# Reshaping a nanobody against bacterial glutaredoxin

Our target is a bacterial glutaredoxin, a small protein of the family that carries out thiol–disulfide exchange.

Here is its sequence: MSQALELYIMPGCPFCRKVLSYMERQGIEIPLRDITANPSDRSTLQNVGGKVQVPCLFIDGKPLYESDDIIAYLKAHA

And here is our starting nanobody: DVQLQESGGGLVQAGGSLRLSCAASGSISSFNVVGWWRQAPGKEREFVARIFSGGDIDLADSVKGRFTISIDSAENTLALQMNRLKPEDTAVYYCFAYNSREYWGQGTQVTVSS

We number sequentially along each chain, without an antibody scheme. The site on the target spans a helix bearing Thr44, Asn47 and Val48, strands bearing Glu6, Tyr8, Arg33, Phe58, Lys62 and Pro63, and a loop with Asp60 and Gly61.

At the start, the binder's CDR1 rests Asn32 on target Asp60 and Val33 on Gly61. In CDR2, Arg50 hydrogen-bonds to the target's Val48 backbone, while Phe52 and Asp56 meet its Lys62. CDR3 brings Phe96, Tyr98 and Glu102 to the helix, which framework Trp37 also touches.

Every structure here is computed, and every effect comes from comparing predicted interfaces rather than from measurement.

## Trial 1: Phe52Val, Ser53Asp, Asp56Ser

With valine in place of Phe52, aspartate in place of Ser53 and serine in place of Asp56, predicted binding strength shrinks sharply. Phe52 lies against target Gly61 and Lys62, and Asp56 forms a salt bridge with that lysine. The variant cannot be placed reliably, but it probably sacrifices both packing and charge pairing.

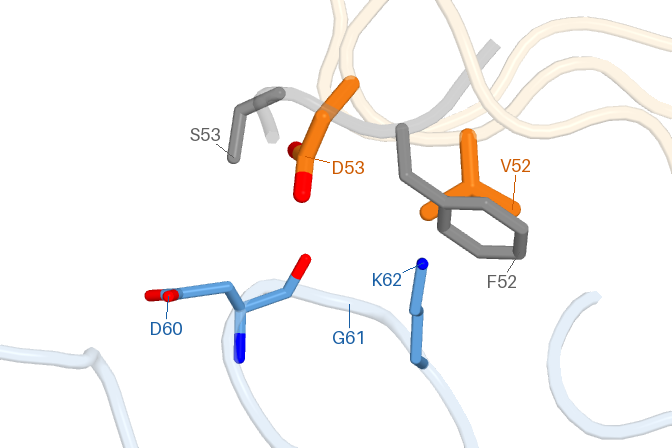
Valine 52 and aspartate 53 near target Asp60, Gly61 and Lys62, with old side chains gray, new ones orange and target residues blue. In every panel, a dashed line is a polar contact in that particular model; a bond that most other predictions lack is treated as absent in the text.

## Trial 2: Asn32His, Tyr98Phe, Glu102Asp

After we put histidine in place of Asn32, phenylalanine in place of Tyr98 and aspartate in place of Glu102, modelled binding is worse than the starting design's. Tyr98 hydrogen-bonds to target Glu6 and Tyr8, and Glu102 to target Thr44 and Asn47. The new contacts are uncertain, though a missing hydroxyl and a shorter acid could cost those bonds.

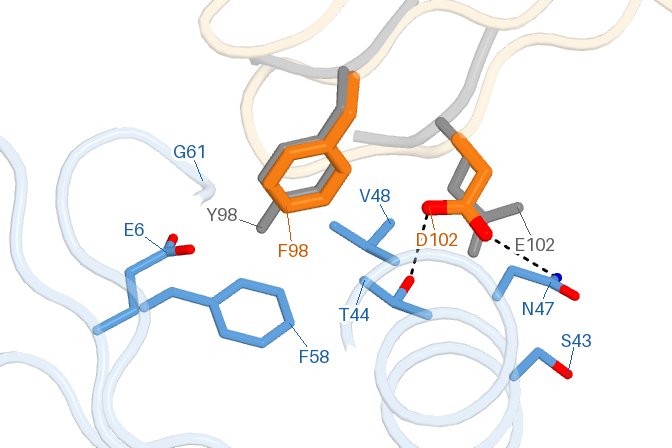
Phenylalanine 98 and aspartate 102 with target Glu6, Thr44 and Asn47.

## Trial 3: Val33Ser, Asp56Ile, Ser100Tyr

With serine in place of Val33, isoleucine in place of Asp56 and tyrosine in place of Ser100, the interface is predicted to bind far worse. Isoleucine cannot keep the salt bridge to target Lys62, and tyrosine adds bulk where serine just grazes target Glu6 and Arg33. Without a dependable structure, these remain suspects.

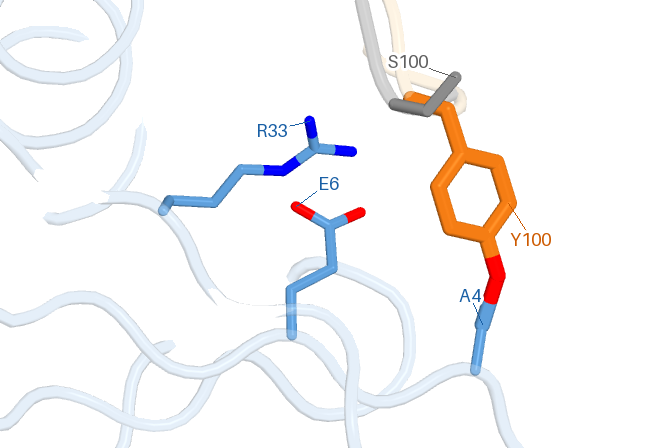
Tyrosine 100 with target Ala4, Glu6 and Arg33.

## Trial 4: Phe52Gly, Phe96Tyr, Glu102Gln

With glycine in place of Phe52, tyrosine in place of Phe96 and glutamine in place of Glu102, computed binding weakens. Glycine removes the ring that covers target Gly61 and Lys62, while tyrosine adds a hydroxyl to the ring touching target Val48. The resulting arrangement is unclear, and we cannot apportion the loss.

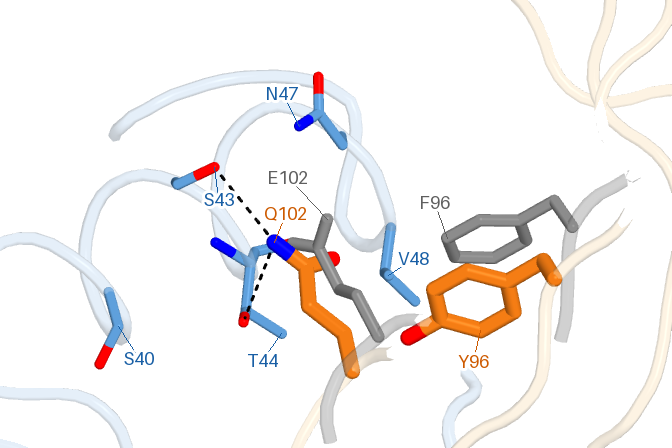
Glutamine 102 and tyrosine 96 with target Thr44, Asn47 and Val48.

## Trial 5: Tyr98Val

Next, valine in place of Tyr98: a large predicted regression from the best design so far. Besides making hydrogen bonds, this tyrosine nestles against target Thr44, Val48, Phe58 and Gly61. Valine's placement is uncertain, but it is presumably too short to span helix and strands, and its side chain cannot hydrogen-bond.

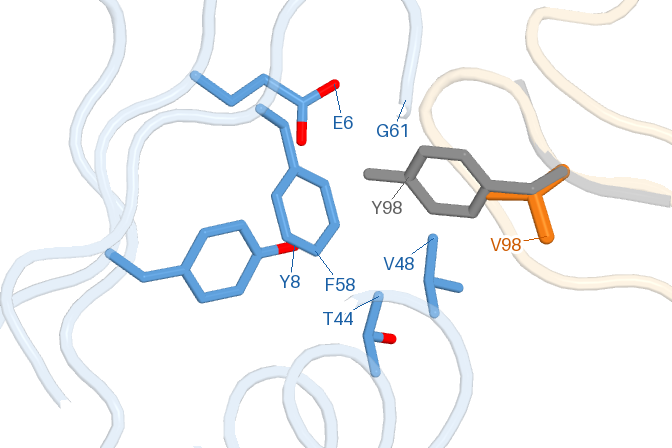
Valine 98, laid onto the earlier pose, with target Glu6, Tyr8 and Phe58.

## Trial 6: Tyr98Arg

Introduced alone, arginine in place of Tyr98 greatly impairs predicted binding. You might expect it to pair with target Glu6, yet no convincing complex emerges. Its charge may be poorly suited to the nonpolar surface of target Val48 and Phe58.

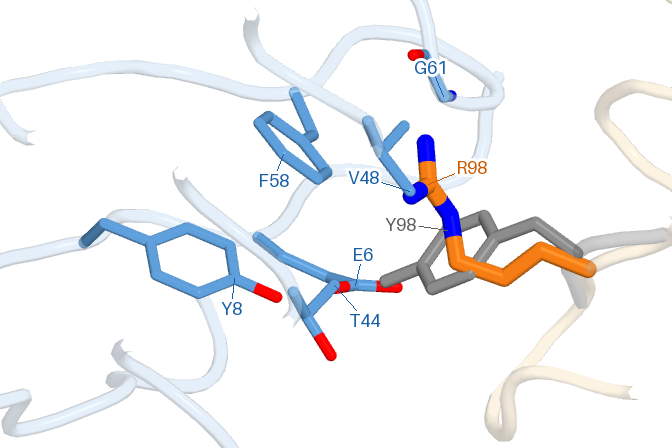
Arginine 98, laid onto the earlier pose, with target Glu6, Val48 and Phe58.

## Trial 7: Asn32His, Phe52Tyr, Asn99Arg

For the variant with histidine in place of Asn32, tyrosine in place of Phe52 and arginine in place of Asn99, predicted binding strength grows. Tyr52 keeps the old contacts with target Gly61 and Lys62, adds Pro63 and hydrogen-bonds to the Val48 backbone. His32 still rests on target Asp60, and neither residue at 99 makes a lasting contact.

Elsewhere, binder Arg50 gains a bond to the target's Asn47 backbone, while Tyr98 loses touch with target Gly61. The new hydroxyl is a plausible contributor, but it is not tested alone. We carry all three swaps forward.

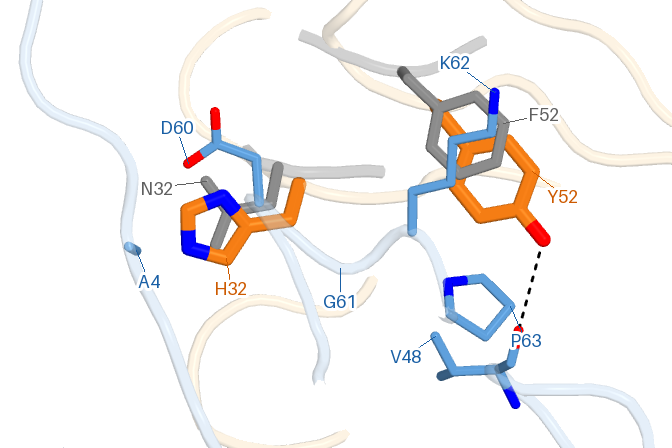
Tyrosine 52 and histidine 32 with target Val48, Asp60, Lys62 and Pro63.

## Trial 8: Val33Tyr, Tyr98Phe, Ser100Asp

With tyrosine in place of Val33, phenylalanine in place of Tyr98 and aspartate in place of Ser100, modelled binding is far worse than that of the best design so far. The geometry is unresolved, but phenylalanine cannot keep the hydrogen bond to target Glu6, and aspartate may repel that same glutamate.

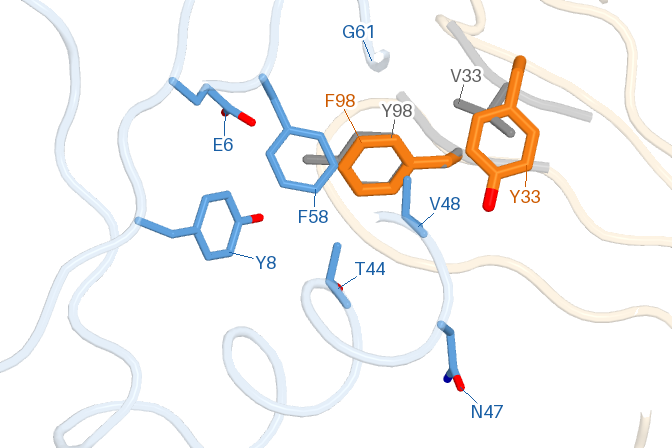
Phenylalanine 98 and tyrosine 33 with target Glu6, Val48 and Gly61.

## Trial 9: Val33Gly, Asp56Asn, Tyr98Arg

Given glycine in place of Val33, asparagine in place of Asp56 and arginine in place of Tyr98, the interface is expected to bind far worse. Only the old contacts can guide us: packing against target Gly61, the salt bridge to Lys62 and the hydrogen bond to Glu6 are all at risk.

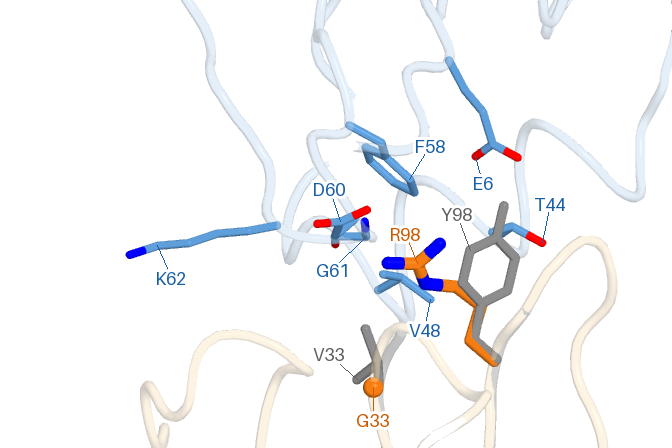
Arginine 98 and glycine 33, overlaid on the earlier pose, with target Glu6, Phe58 and Gly61.

## Trial 10: Tyr52Lys, Phe96Thr, Tyr98Arg

With lysine in place of Tyr52, threonine in place of Phe96 and arginine in place of Tyr98, predicted binding weakens greatly. Rings that cover target Lys62, Val48 and Phe58 give way to charged or polar groups. No trustworthy pose results, and lost packing is a likely cause.

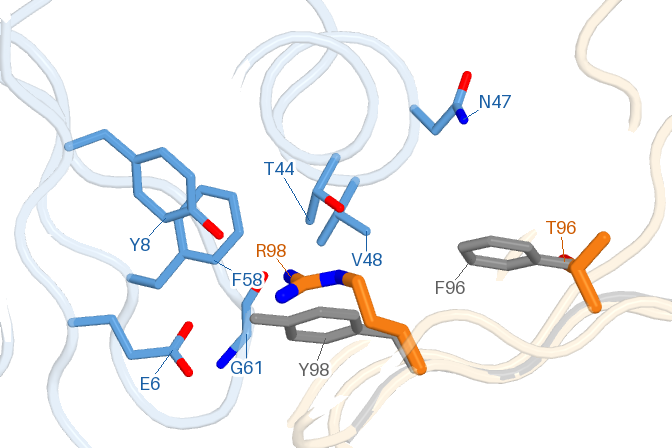
Arginine 98 and threonine 96, overlaid on the earlier pose, with target Val48 and Phe58.

## Trial 11: Tyr52Arg, Ser53Gly, Phe96Pro

Now arginine in place of Tyr52, glycine in place of Ser53 and proline in place of Phe96: a large computed step backward. We lose the rings lying against target Lys62 and Val48. Proline may also distort the base of CDR3, though the model is too uncertain to show it.

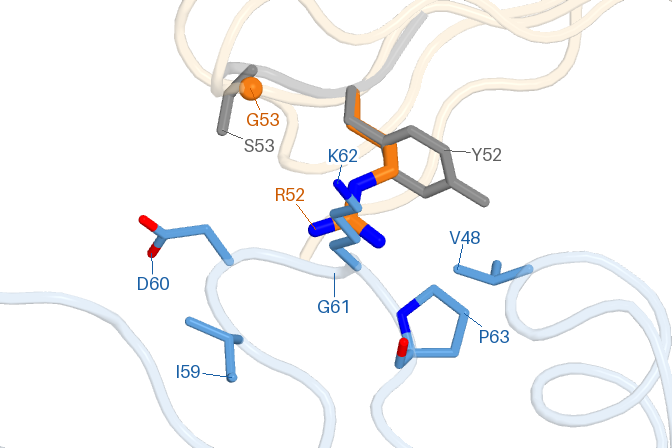
Arginine 52 and glycine 53, laid onto the earlier pose, with target Asp60, Gly61 and Lys62.

## Trial 12: Asp56Gly, Phe96Leu, Tyr98Leu

Introduced together, glycine in place of Asp56 and leucine in place of both Phe96 and Tyr98 severely impair predicted binding. The partner for target Lys62 disappears, as do both rings against target Val48. Leucine's greasiness may not replace an aromatic shape, but its contacts are unknown and the missing charge could matter too.

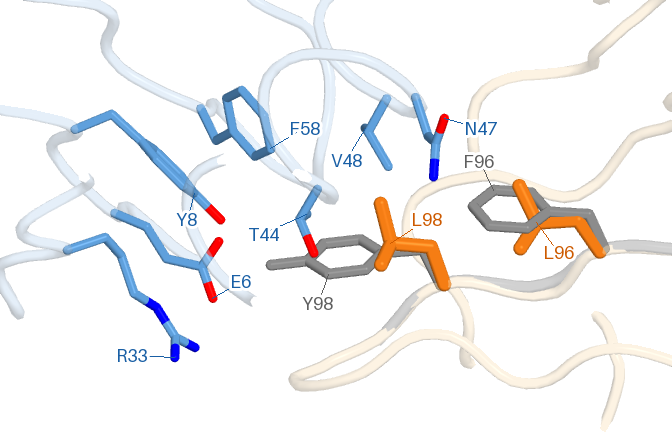
Leucines 96 and 98, laid onto the earlier pose, with target Glu6, Val48 and Phe58.

## Trial 13: Tyr98Val, Ser100Arg, Glu102Leu

With valine in place of Tyr98, arginine in place of Ser100 and leucine in place of Glu102, expected binding strength shrinks steeply. Valine 98 is already costly alone, and leucine cannot reproduce glutamate's hydrogen bonds to target Thr44 and Asn47. Both may contribute, although we have no firm view of the new interface.

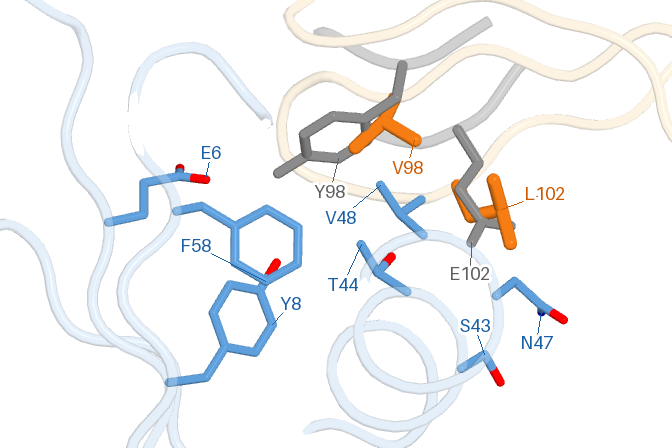
Leucine 102 and valine 98 with target Thr44, Asn47 and Val48.

## Trial 14: Phe96Glu

With glutamate in place of Phe96, modelled binding is far worse than that of the best design so far. Phenylalanine gives target Val48 a nonpolar partner. Where the glutamate settles is unclear, but burying a charge against valine would probably cost water contacts with little in return.

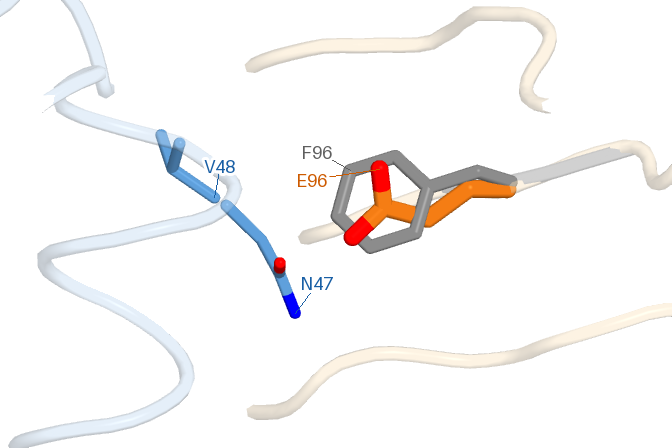
Glutamate 96, overlaid on the earlier pose, with target Asn47 and Val48.

## Trial 15: Val33Phe, Asp58Glu, Ser100Gly

With phenylalanine in place of Val33, glutamate in place of Asp58 and glycine in place of Ser100, the interface is predicted to bind better. Binder Phe33 keeps valine's contact with target Gly61 and also reaches Val48. Binder Glu58 now brushes target Lys62, and Gly100 only skims target Glu6.

Binder Arg50 shifts its bond from the target's Asn47 backbone to that of Val48, and Tyr98 regains target Gly61. Meanwhile, Tyr52 loses that glycine and Trp37 loses target Asn47. Fuller coverage of Val48 may explain the net gain, but the swaps come together, and we keep them all.

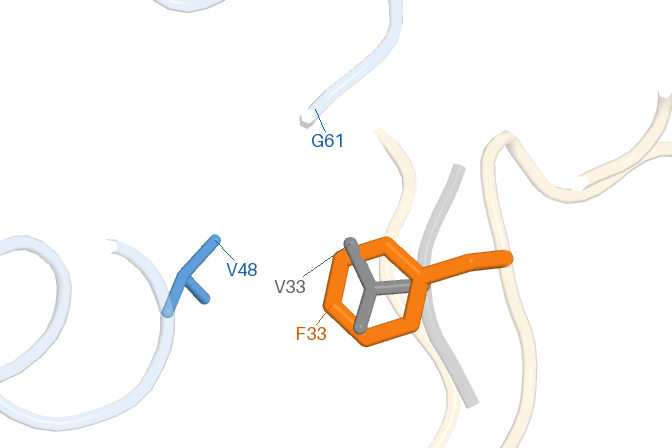
Phenylalanine 33 with target Val48 and Gly61.

## Trial 16: Tyr52Lys

With lysine in place of Tyr52, computed binding weakens sharply. The tyrosine lies along target Lys62, whose hydrocarbon stem suits a flat ring. The variant has no reliable placement, but a second lysine would plausibly pack less well and repel the first.

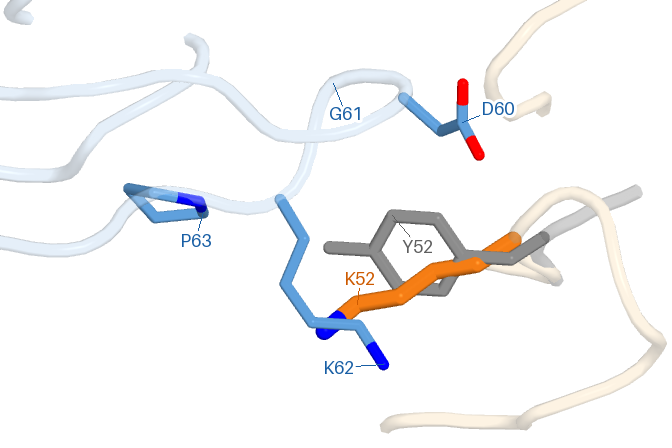
Lysine 52, laid onto the earlier pose, with target Gly61, Lys62 and Pro63.

## Trial 17: Phe96Trp

Next, tryptophan in place of Phe96: a predicted improvement on the best design so far. The larger ring keeps target Val48 and extends to Asn47. Around it, binder Trp37 regains target Asn47, Glu102 meets target Val48, and the Gly100 backbone hydrogen-bonds to target Arg33. This single swap earns the credit, perhaps by seating the binder more snugly on the helix, and we carry it forward.

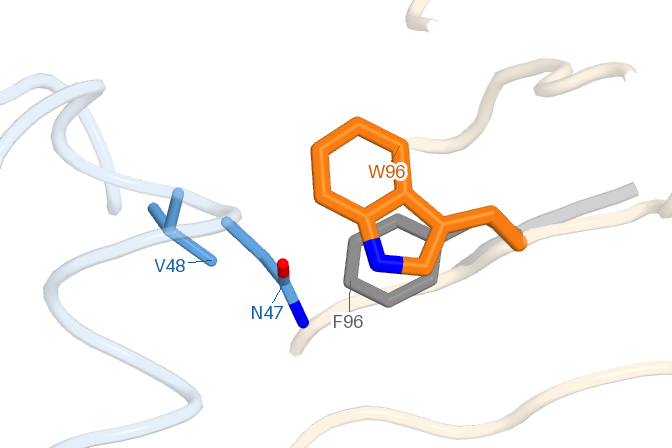
Tryptophan 96 with target Asn47 and Val48.

## Trial 18: Tyr52Trp, Tyr98Pro, Gly100Lys

Introduced into this binder, tryptophan in place of Tyr52, proline in place of Tyr98 and lysine in place of Gly100 greatly impair predicted binding. Proline cannot supply tyrosine's bond to target Glu6 or its broad packing, and lysine may bring positive charge near target Arg33. With the pose in doubt, tryptophan's part is unknown.

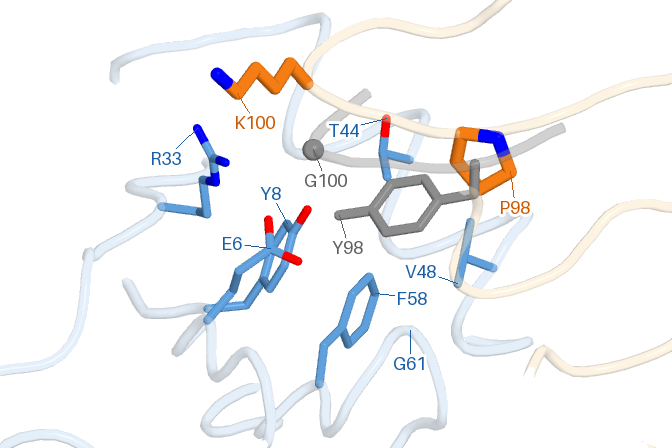
Proline 98 and lysine 100 with target Glu6, Arg33 and Phe58.

## What this target asks of a binder

The best design overall comes from trial 17, and its predicted binding is far better than the start's, with a confidently modelled interface. It carries His32, Phe33, Tyr52, Glu58, Trp96, Arg99 and Gly100.

Here is its sequence: DVQLQESGGGLVQAGGSLRLSCAASGSISSFHFVGWWRQAPGKEREFVARIYSGGDIELADSVKGRFTISIDSAENTLALQMNRLKPEDTAVYYCWAYRGREYWGQGTQVTVSS

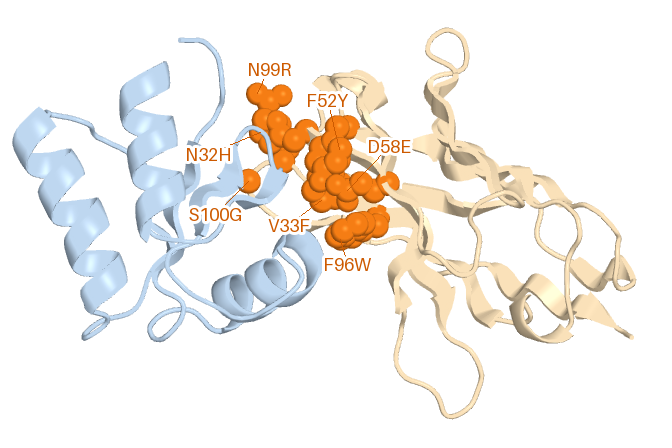
The final complex, with the target pale blue, the binder pale orange and side chains that differ from the start as orange spheres.

The predictions favor aromatic side chains gathered around target Val48. They favor tyrosine at binder position 98, spanning helix and strands while bonding to target Glu6, and tryptophan over phenylalanine at 96. Phenylalanine at 33 and tyrosine at 52, the latter against target Lys62, also fit, though each arrives with other swaps.

Around those rings, the favored designs retain polar partners: Asp56 for target Lys62, Glu102 for target Thr44 and Asn47, and Arg50 for the helix backbone. None is tested alone, so their importance is inferred, as is that of Gly100 beside target Arg33.

The clearest things to avoid, according to the predictions, are valine or arginine at 98, glutamate at 96 and lysine at 52. Each trades a ring that lies against the target for something small or charged.